The site considered here, on the copper chaperone PCu(A)C from Uliginosibacterium, posed a problem of mixed chemistry. Its strands and loops set methionines and aromatic rings beside lysine and arginine, so a binder had to cover nonpolar surface while accommodating the positive charges around it. Substitutions were made in a nanobody, and each mutant was compared with the parent sequence, meaning the best design up to that point. All structures and outcomes were computed predictions, and none was measured.

Target sequence: MRKLGAALLLGLLANLAQAGEIKVSQPWAKGILESSRTTMAYMELFSEEEAVIVAASSPLANQVEMRDMQITFDGGPMRSVKVDSITLPARKRVQLTPVSEHFVLQGLKQAIKAGDKLPLILSVRMKNGETRELKLEVVTRGM

Starting nanobody: EVQLVESGGGVVQPGGSLRLSCVASRIDEFGDVNAWYRQTPGNQRDWLATISFDGFALYADSVKGRFTVSRDNAKNTVYLQMNSLRPEDTALYYCRDLFFDYWGQGTLVTVSS

Backbone model:
């Protein structure tokens, strides 16, 4: 029987809860003035163990894609490329930005104004093969 | 439906400065990553600079240190500040939206004495 005594659970719970924990910081998207438009969502992620984002969805969008804004070898024009996953290396901060990997929310079902929250659901495959859902509230920034 | 419109081109002497602007016809269809290009007759468009909504900027070596790209998100406008202009900077300058792949029609910059 584990000695996860109540006090150990608070200290070890922080450690146990952080084993396999994925922390999301500063999730944001650009505001959209009309429905049916497209916006992108960005954030910082930190995973204690290797994990892979394999899907994304939102109840306020028809579709959510994962994309990468890739630059050419010579630093030339960037291209938006659909990707099937976003890798989260163990214990590394991953920045999802307009010029890197990010989410594209297509067919928004309503206008999203600055300060509104946009629900985003990430499906993440953990190192042990278990899939976990992360439910995020993405903060909308102004135009 | 969406059009990008460049402005601010003109005639300037060598060593002079110009500021180009780029706006979209619809404020909420201007993507989060934009770039500036230029073109001389008979040549392909050359990439100059890229700017993102959150302020990331990248420059071609040929203009680094002389050109500055910036963005005013409240006005949904992208700028290209061009300093220390040279005759070889004479070109038609284009704005491009890299998310939606829209181009403007260009604004002419002429650098001559």
């Amino acid at each position: 029987m584990r000695k996860l005594g109540a006090a150990l659970l608070l200290g070890l719970l922080a450690n146990l809860a952080q084993a396999g924990e994925i922390k999301v910081s500063q999730p944001w998207a650009k505001g959209i003035l009309e429905s049916s438009r497209t916006t992108m969502a960005y954030m910082e992620l930190f995973s204690e163990e290797e994990a892979v984002i394999v899907a994304a969805s939102s109840p306020l969008a028809n579709q959510v894609e994962m994309r990468d804004m890739q630059i050419t070898f010579d630093g030339g024009p960037m291209r938006s490329v659909k990707v099937d996953s976003i890798t989260l290396p163990a214990r590394k901060r991953v920045q999802l930005t307009p010029v890197s990997e990010h989410f594209v929310l297509q067919g928004l079902k309503q206008a999203i104004k600055a300060g509104d929250k946009l629900p985003l659901i990430l499906s993440v495959r953990m190192k042990n093969g278990e899939t976990r859902e992360l439910k995020l509230e993405v903060v909308t920034r102004g135009m | 439906e969406v059009q990008l419109v460049e402005s601010g081109g003109g005639v300037v002497q060598p060593g002079g400065s110009l500021r180009l602007s780029c706006v979209a016809s619809r404020i909420d269809e201007f993507g989060d990553v934009n770039a500036w290009y230029r073109q001389t007759p008979g040549n392909q468009r050359d990439w100059l600079a890229t700017i993102s909504f959150d302020g990331f900027a990248l420059y071609a070596d040929s203009v680094k240190g002389r050109f500055t790209v910036s963005r005013d998100n409240a006005k949904n406008t992208v700028y290209l500040q061009m300093n220390s202009l040279r005759p070889e900077d004479t070109a038609l300058y284009y704005c491009r939206d890299l998310f939606f792949d829209y181009w403007g029609q260009g604004t002419l910059v002429t650098v001559s004495s």

Numbering ran sequentially along each chain rather than by an antibody scheme, and residues belong to the nanobody unless assigned to the target. In the starting model, the acidic CDR1 formed salt bridges with target K30 and R37, CDR2 lay against target W28, P98 and V99, and a hydrophobic CDR3 covered target M40, M69 and M78.

The first mutant, F53Y in CDR2, scored above the starting design and became the parent sequence. Tyrosine lay against target W28 and K30 just as phenylalanine had, while V33 lost contact with target V99. A hydroxyl may suit a ring beside a lysine and a tryptophan, but no new hydrogen bond appeared to explain the gain.

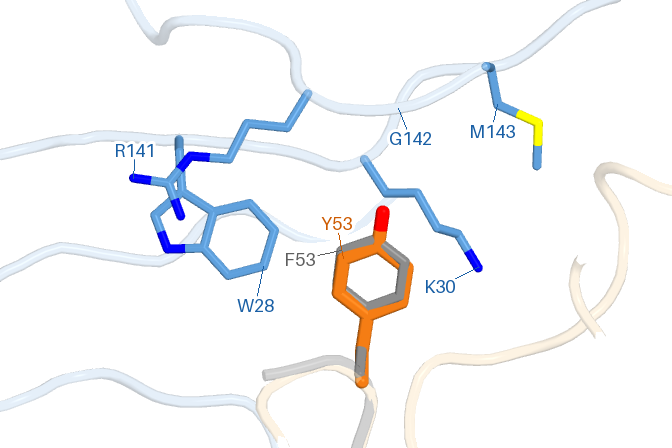
F53Y beside target W28 and K30, with the old side chain in gray, the new one in orange and target residues in blue. Only one of the repeated predictions is pictured each time, with dashes for its possible hydrogen bonds; the discussion ignores those that don't recur across predictions.

With Y53H, the modelled interaction became weaker, and tyrosine was kept. Histidine still met target W28 but no longer target K30, which suggested that the smaller, more polar ring could not span both.

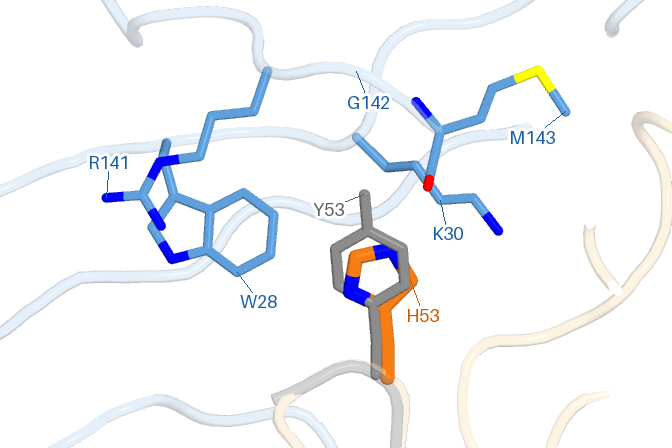
Y53H with target W28 and K30.

S52G+L98E scored far below the parent sequence. The model could not place this mutant reliably. S52 in CDR2 had only grazed target P98 and V99, whereas L98 in CDR3 had rested on target M78. A carboxylate would be a poor partner for methionine, and glycine might loosen CDR2, but the two effects could not be separated.

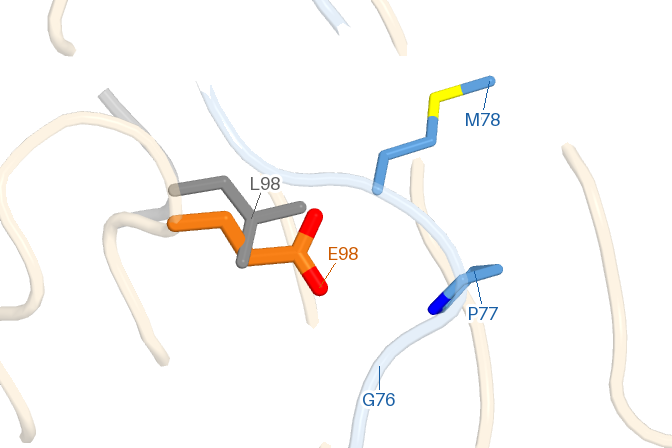
L98E near target P77 and M78, with the mutant laid onto the earlier design's pose.

D28M, in CDR1, was a far poorer predicted binder. Aspartate had hydrogen-bonded to the backbone of target L33 and E34 and touched target L33 and M143; with methionine, no dependable binding geometry emerged. Despite those hydrophobic neighbours, the position seemed to need a short side chain able to accept backbone hydrogen bonds.

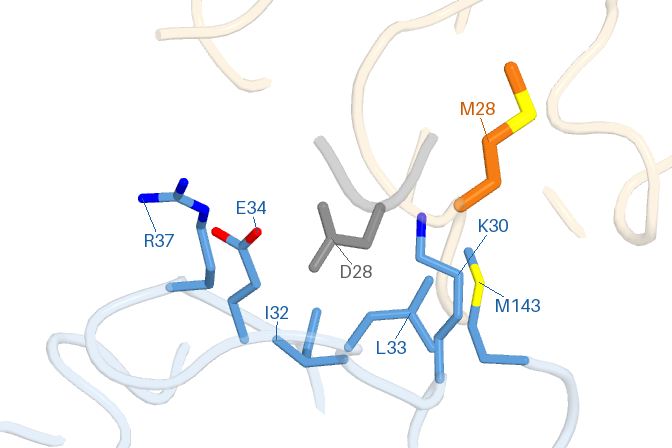
D28M near target L33, E34 and R37, with the mutant superposed on the earlier design's pose.

The CDR1 pair G31S+V33I was predicted to bind more weakly than the parent sequence. Serine, like glycine, only brushed the target, while isoleucine kept target M69 but exchanged target P98 for M78. F99 also shifted from target M69 and H102 to S80 and V104, and E29 lost its packing with target R37. The added bulk may have displaced the loops, although neither substitution was tested alone.

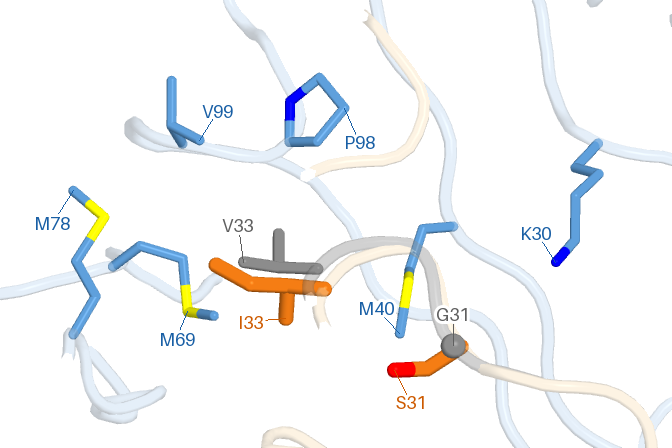
G31S+V33I among target K30, M40, M69, M78 and P98.

F99E, in CDR3, strengthened the modelled interaction and was carried forward. Phenylalanine had covered target M40, M69 and H102. Glutamate kept the histidine contact and formed a salt bridge and a backbone hydrogen bond with target R67, along with hydrogen bonds to target S80 and H102. Meanwhile D32 met target M40, L98 met target M69 and F100 reached target V104. The carboxylate apparently satisfied polar groups that the ring could not, while other residues took over the methionines.

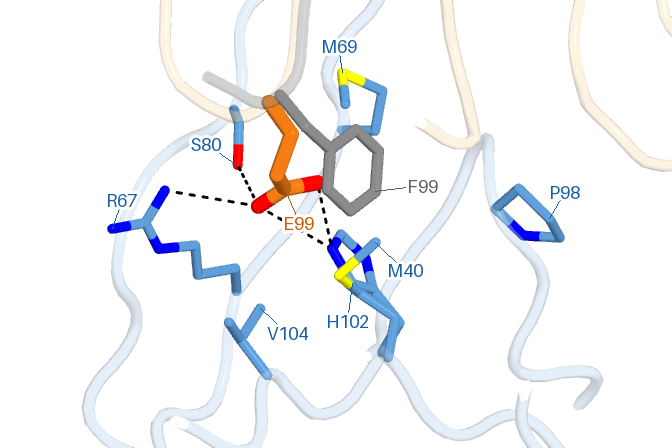
F99E with target R67, S80, H102 and the neighbouring methionines M40 and M69.

F30D scored below this new parent sequence. The backbone hydrogen bond between this CDR1 position and target K30 disappeared, and aspartate only skimmed target K30 and M40. D28 gave up target L33 and M143 for a backbone hydrogen bond with target T38. An acid near a lysine thus brought no salt bridge, and removing the hydrophobic side chain seemed to rearrange the loop.

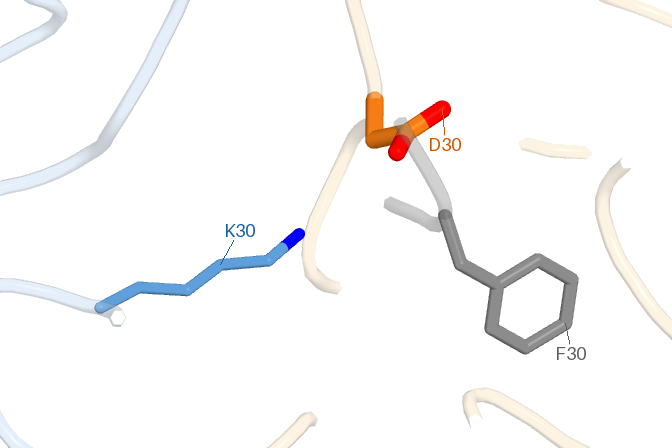
F30D beside target K30, with the old binder laid onto the new pose.

For S52R, predicted binding was much weaker. Serine had sat at the fringe of target P98 and V99, and the arginine mutant found no convincing pose. A long, charged side chain probably had neither room nor a partner against this nonpolar loop.

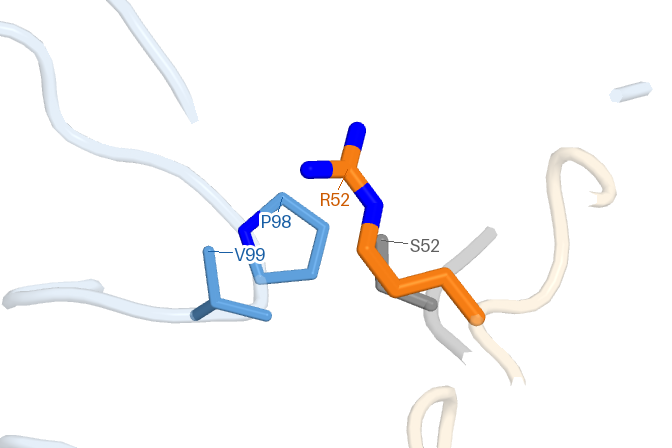
S52R next to target P98 and V99.

E99T was a poorer predicted binder than the parent sequence. Threonine touched target M40 but made none of the glutamate's bonds to target R67, S80 and H102, and F100 left target V104. A new contact between D32 and target P98 did not compensate. Polarity alone appeared insufficient without the reach and charge of glutamate.

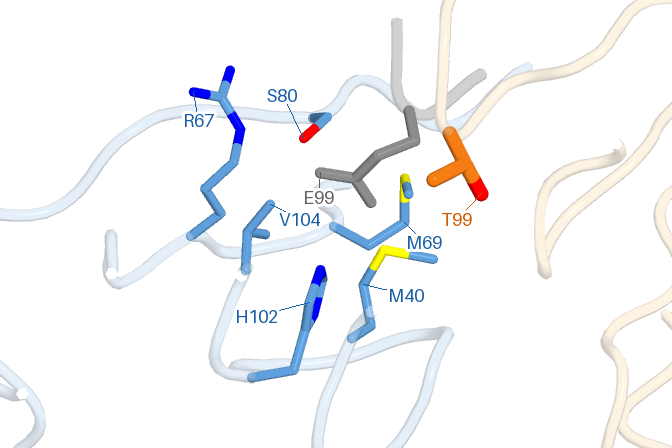
E99T among target M40, R67, S80 and H102.

V33Y fell far below the parent sequence in score. Valine had fitted against target M69 and P98, whereas the tyrosine mutant could not be docked with any certainty. The space between those residues was probably too narrow for an aromatic ring.

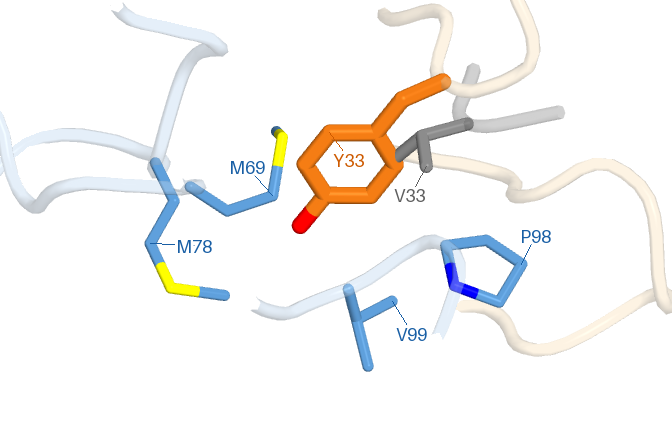
V33Y with target M69, M78, P98 and V99.

The modelled interaction weakened with D28Y. Aspartate's hydrogen bond to the backbone of target L33 was lost, as was its packing with target L33 and M143, and tyrosine made no lasting contact in their place. D32 gained contact with target K30, but F100 lost target V104. As with methionine, a larger side chain seemed unable to stand in for the small acceptor.

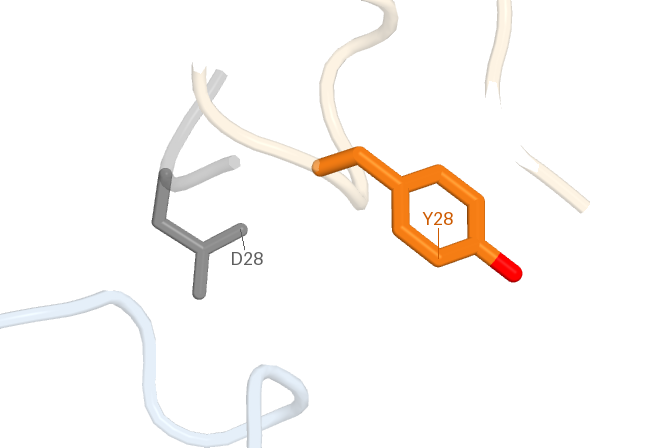
D28Y, with the old binder laid onto the new pose and no target residue close enough to be drawn.

I27T+D101N was predicted to bind more weakly. In CDR1, I27 had grazed target L33 and M143, and threonine grazed only the leucine; D28 also lost target M143. Position 101 in CDR3 made no persistent target contact in either form. These small changes did not clearly explain the decline or assign it to one substitution.

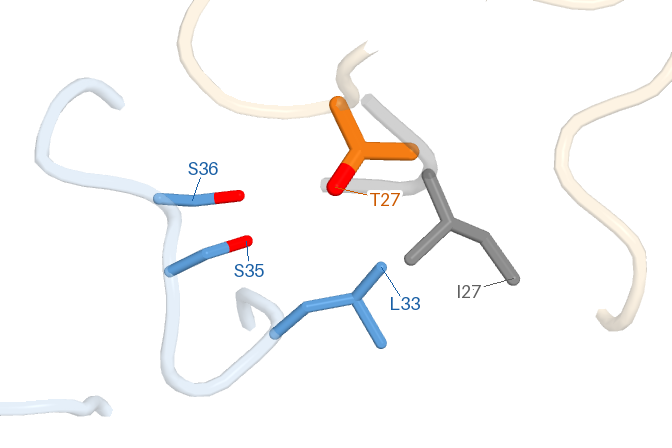
I27T near target L33, S35 and S36, with the old binder superposed on the new pose.

F30L+L98V was a better predicted binder and became the parent sequence. Leucine preserved the backbone hydrogen bond to target K30, and valine retained target M69 and M78 while adding target R79. R96 gained a hydrogen bond to the backbone of target M78, W47 met target G75 and E99 met target M69, although D28 lost target M143 and Y37 lost target P77. Smaller hydrophobic side chains may have let the surfaces settle closer, but the credit belonged to the pair.

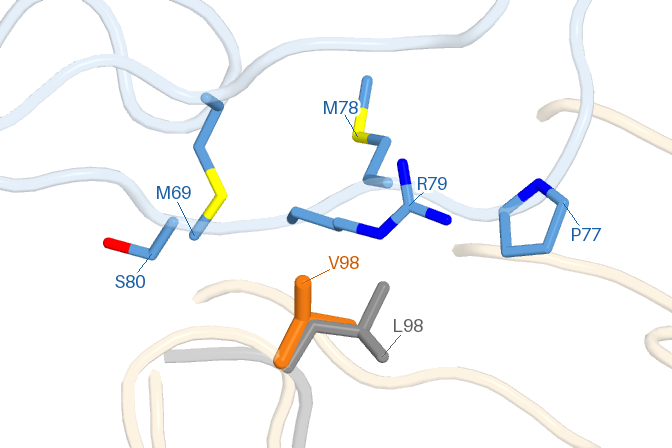
L98V against target M69, M78 and R79.

D28Y+D54F scored far below that parent sequence. Tyrosine again made no stable contact, forfeiting aspartate's hydrogen bond to target L33 and its salt bridge with target R37. In CDR2, phenylalanine added target W28 to the existing contact with target P98, while W47 lost target G75. The extra aromatic packing did not rescue the mutant, and since D28Y had been tested alone only in an earlier background, the share due to D54F remained uncertain.

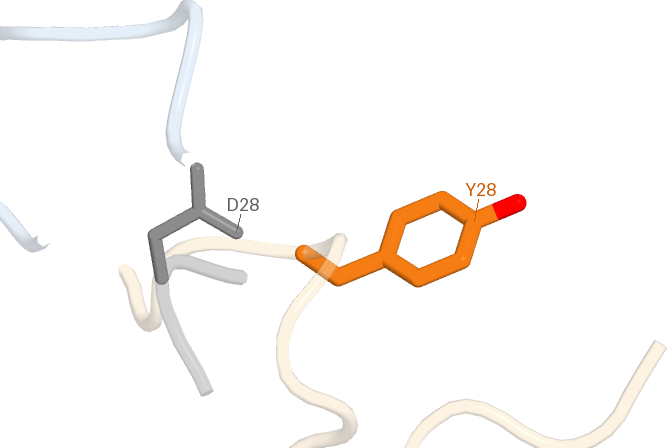
D28Y with the old binder laid onto the new pose, where no target residue lies near enough to be shown.

D32R+T50S was predicted to bind much more weakly, and its placement on the target was unresolved. D32 in CDR1 had formed a salt bridge with target K30 and a hydrogen bond with target Y42, and T50 in CDR2 had touched target M78. Charge reversal beside the lysine was the likelier cause, though the loss of threonine's methyl group could have contributed.

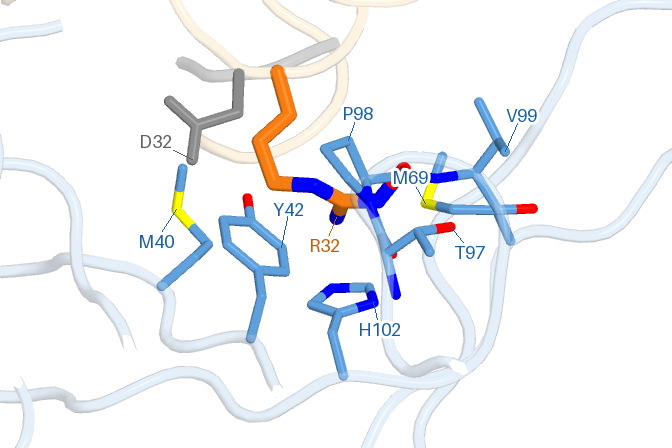
D32R among target M40, Y42, M69 and P98.

G31S+E99D made the modelled interaction far weaker. Serine again only brushed target K30. Aspartate kept the hydrogen bond to target H102 and the backbone hydrogen bond with target R67, and touched target M40 and M69, but lost the R67 salt bridge and the bond to target S80. The shorter acid plausibly fell short of these partners, although G31S could not be excluded as a cause.

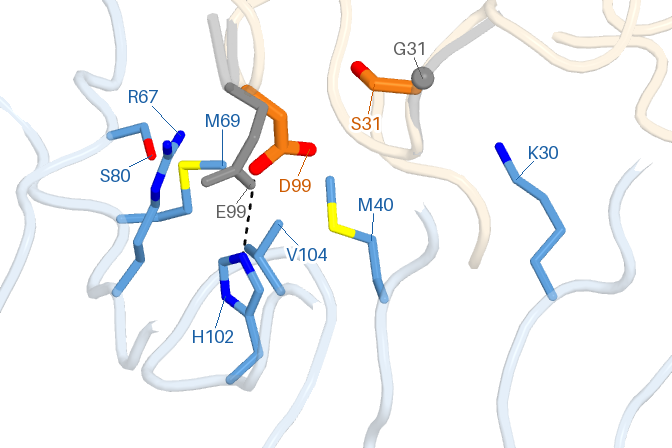
G31S+E99D with target K30, M40, R67, S80 and H102.

E99R also proved a far poorer predicted binder. Arginine lay against target M40 and still hydrogen-bonded to target H102, but the bonds to target R67 and S80 vanished. D32 lost its packing with target Y42, and F100 left target V104. A positive charge facing target R67 presumably replaced attraction with repulsion.

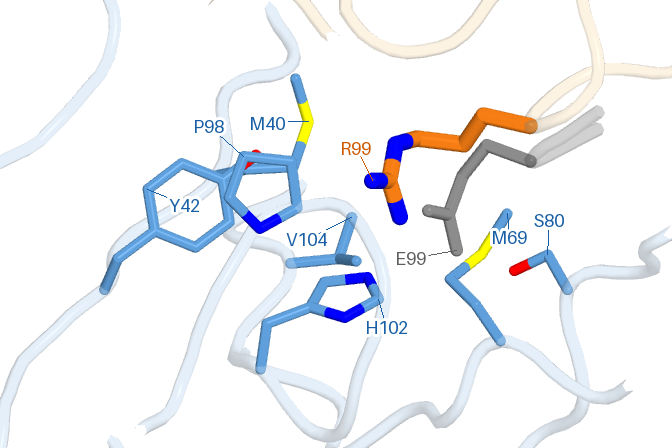
E99R among target M40, S80, H102 and V104.

Y53K scored far below the parent sequence. Tyrosine had bridged target W28 and K30, whereas lysine left the complex without a credible pose. It offered no ring to the tryptophan and put a like charge near the target lysine, either of which could have contributed.

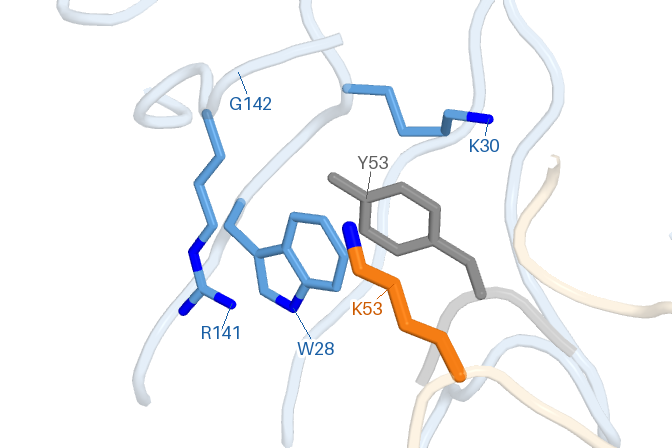
Y53K beside target W28 and K30.

The best design overall was therefore F30L+F53Y+L98V+F99E, which scored far above the starting nanobody and had a confidently modelled interface.

Final nanobody: EVQLVESGGGVVQPGGSLRLSCVASRIDELGDVNAWYRQTPGNQRDWLATISYDGFALYADSVKGRFTVSRDNAKNTVYLQMNSLRPEDTALYYCRDVEFDYWGQGTLVTVSS

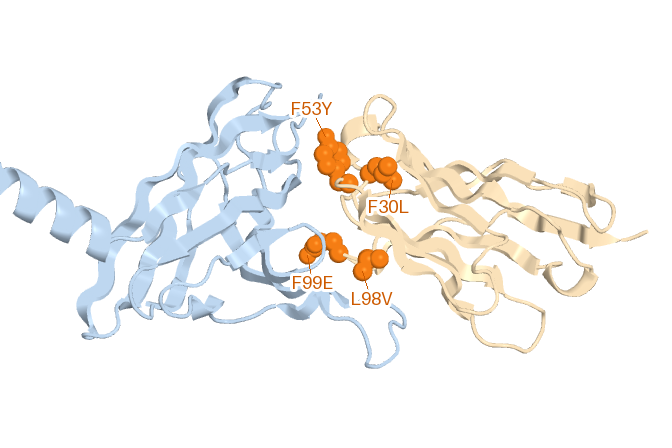
The final complex, with the target in pale blue, the nanobody in pale orange and side chains that differ from the start as orange spheres.

Taken together, the predictions favoured acids placed precisely against the target's basic and hydrogen-bonding groups: glutamate at nanobody position 99 for target R67, S80 and H102, aspartate at 28 for target R37 and the L33 backbone, and probably aspartate at 32 for target K30 and Y42. They favoured a large aromatic ring at 53, best as tyrosine, across target W28 and K30. Compact hydrophobic residues suited the methionine patch, with valine at 33 against target M69 and P98, and valine at 98, in combination with leucine at 30, against target M69 and M78. The changes to avoid were positive charge at 52, 53, 99 and probably 32, bulk at 28 and 33, a shorter side chain at 99, and an acid at 30 or possibly 98.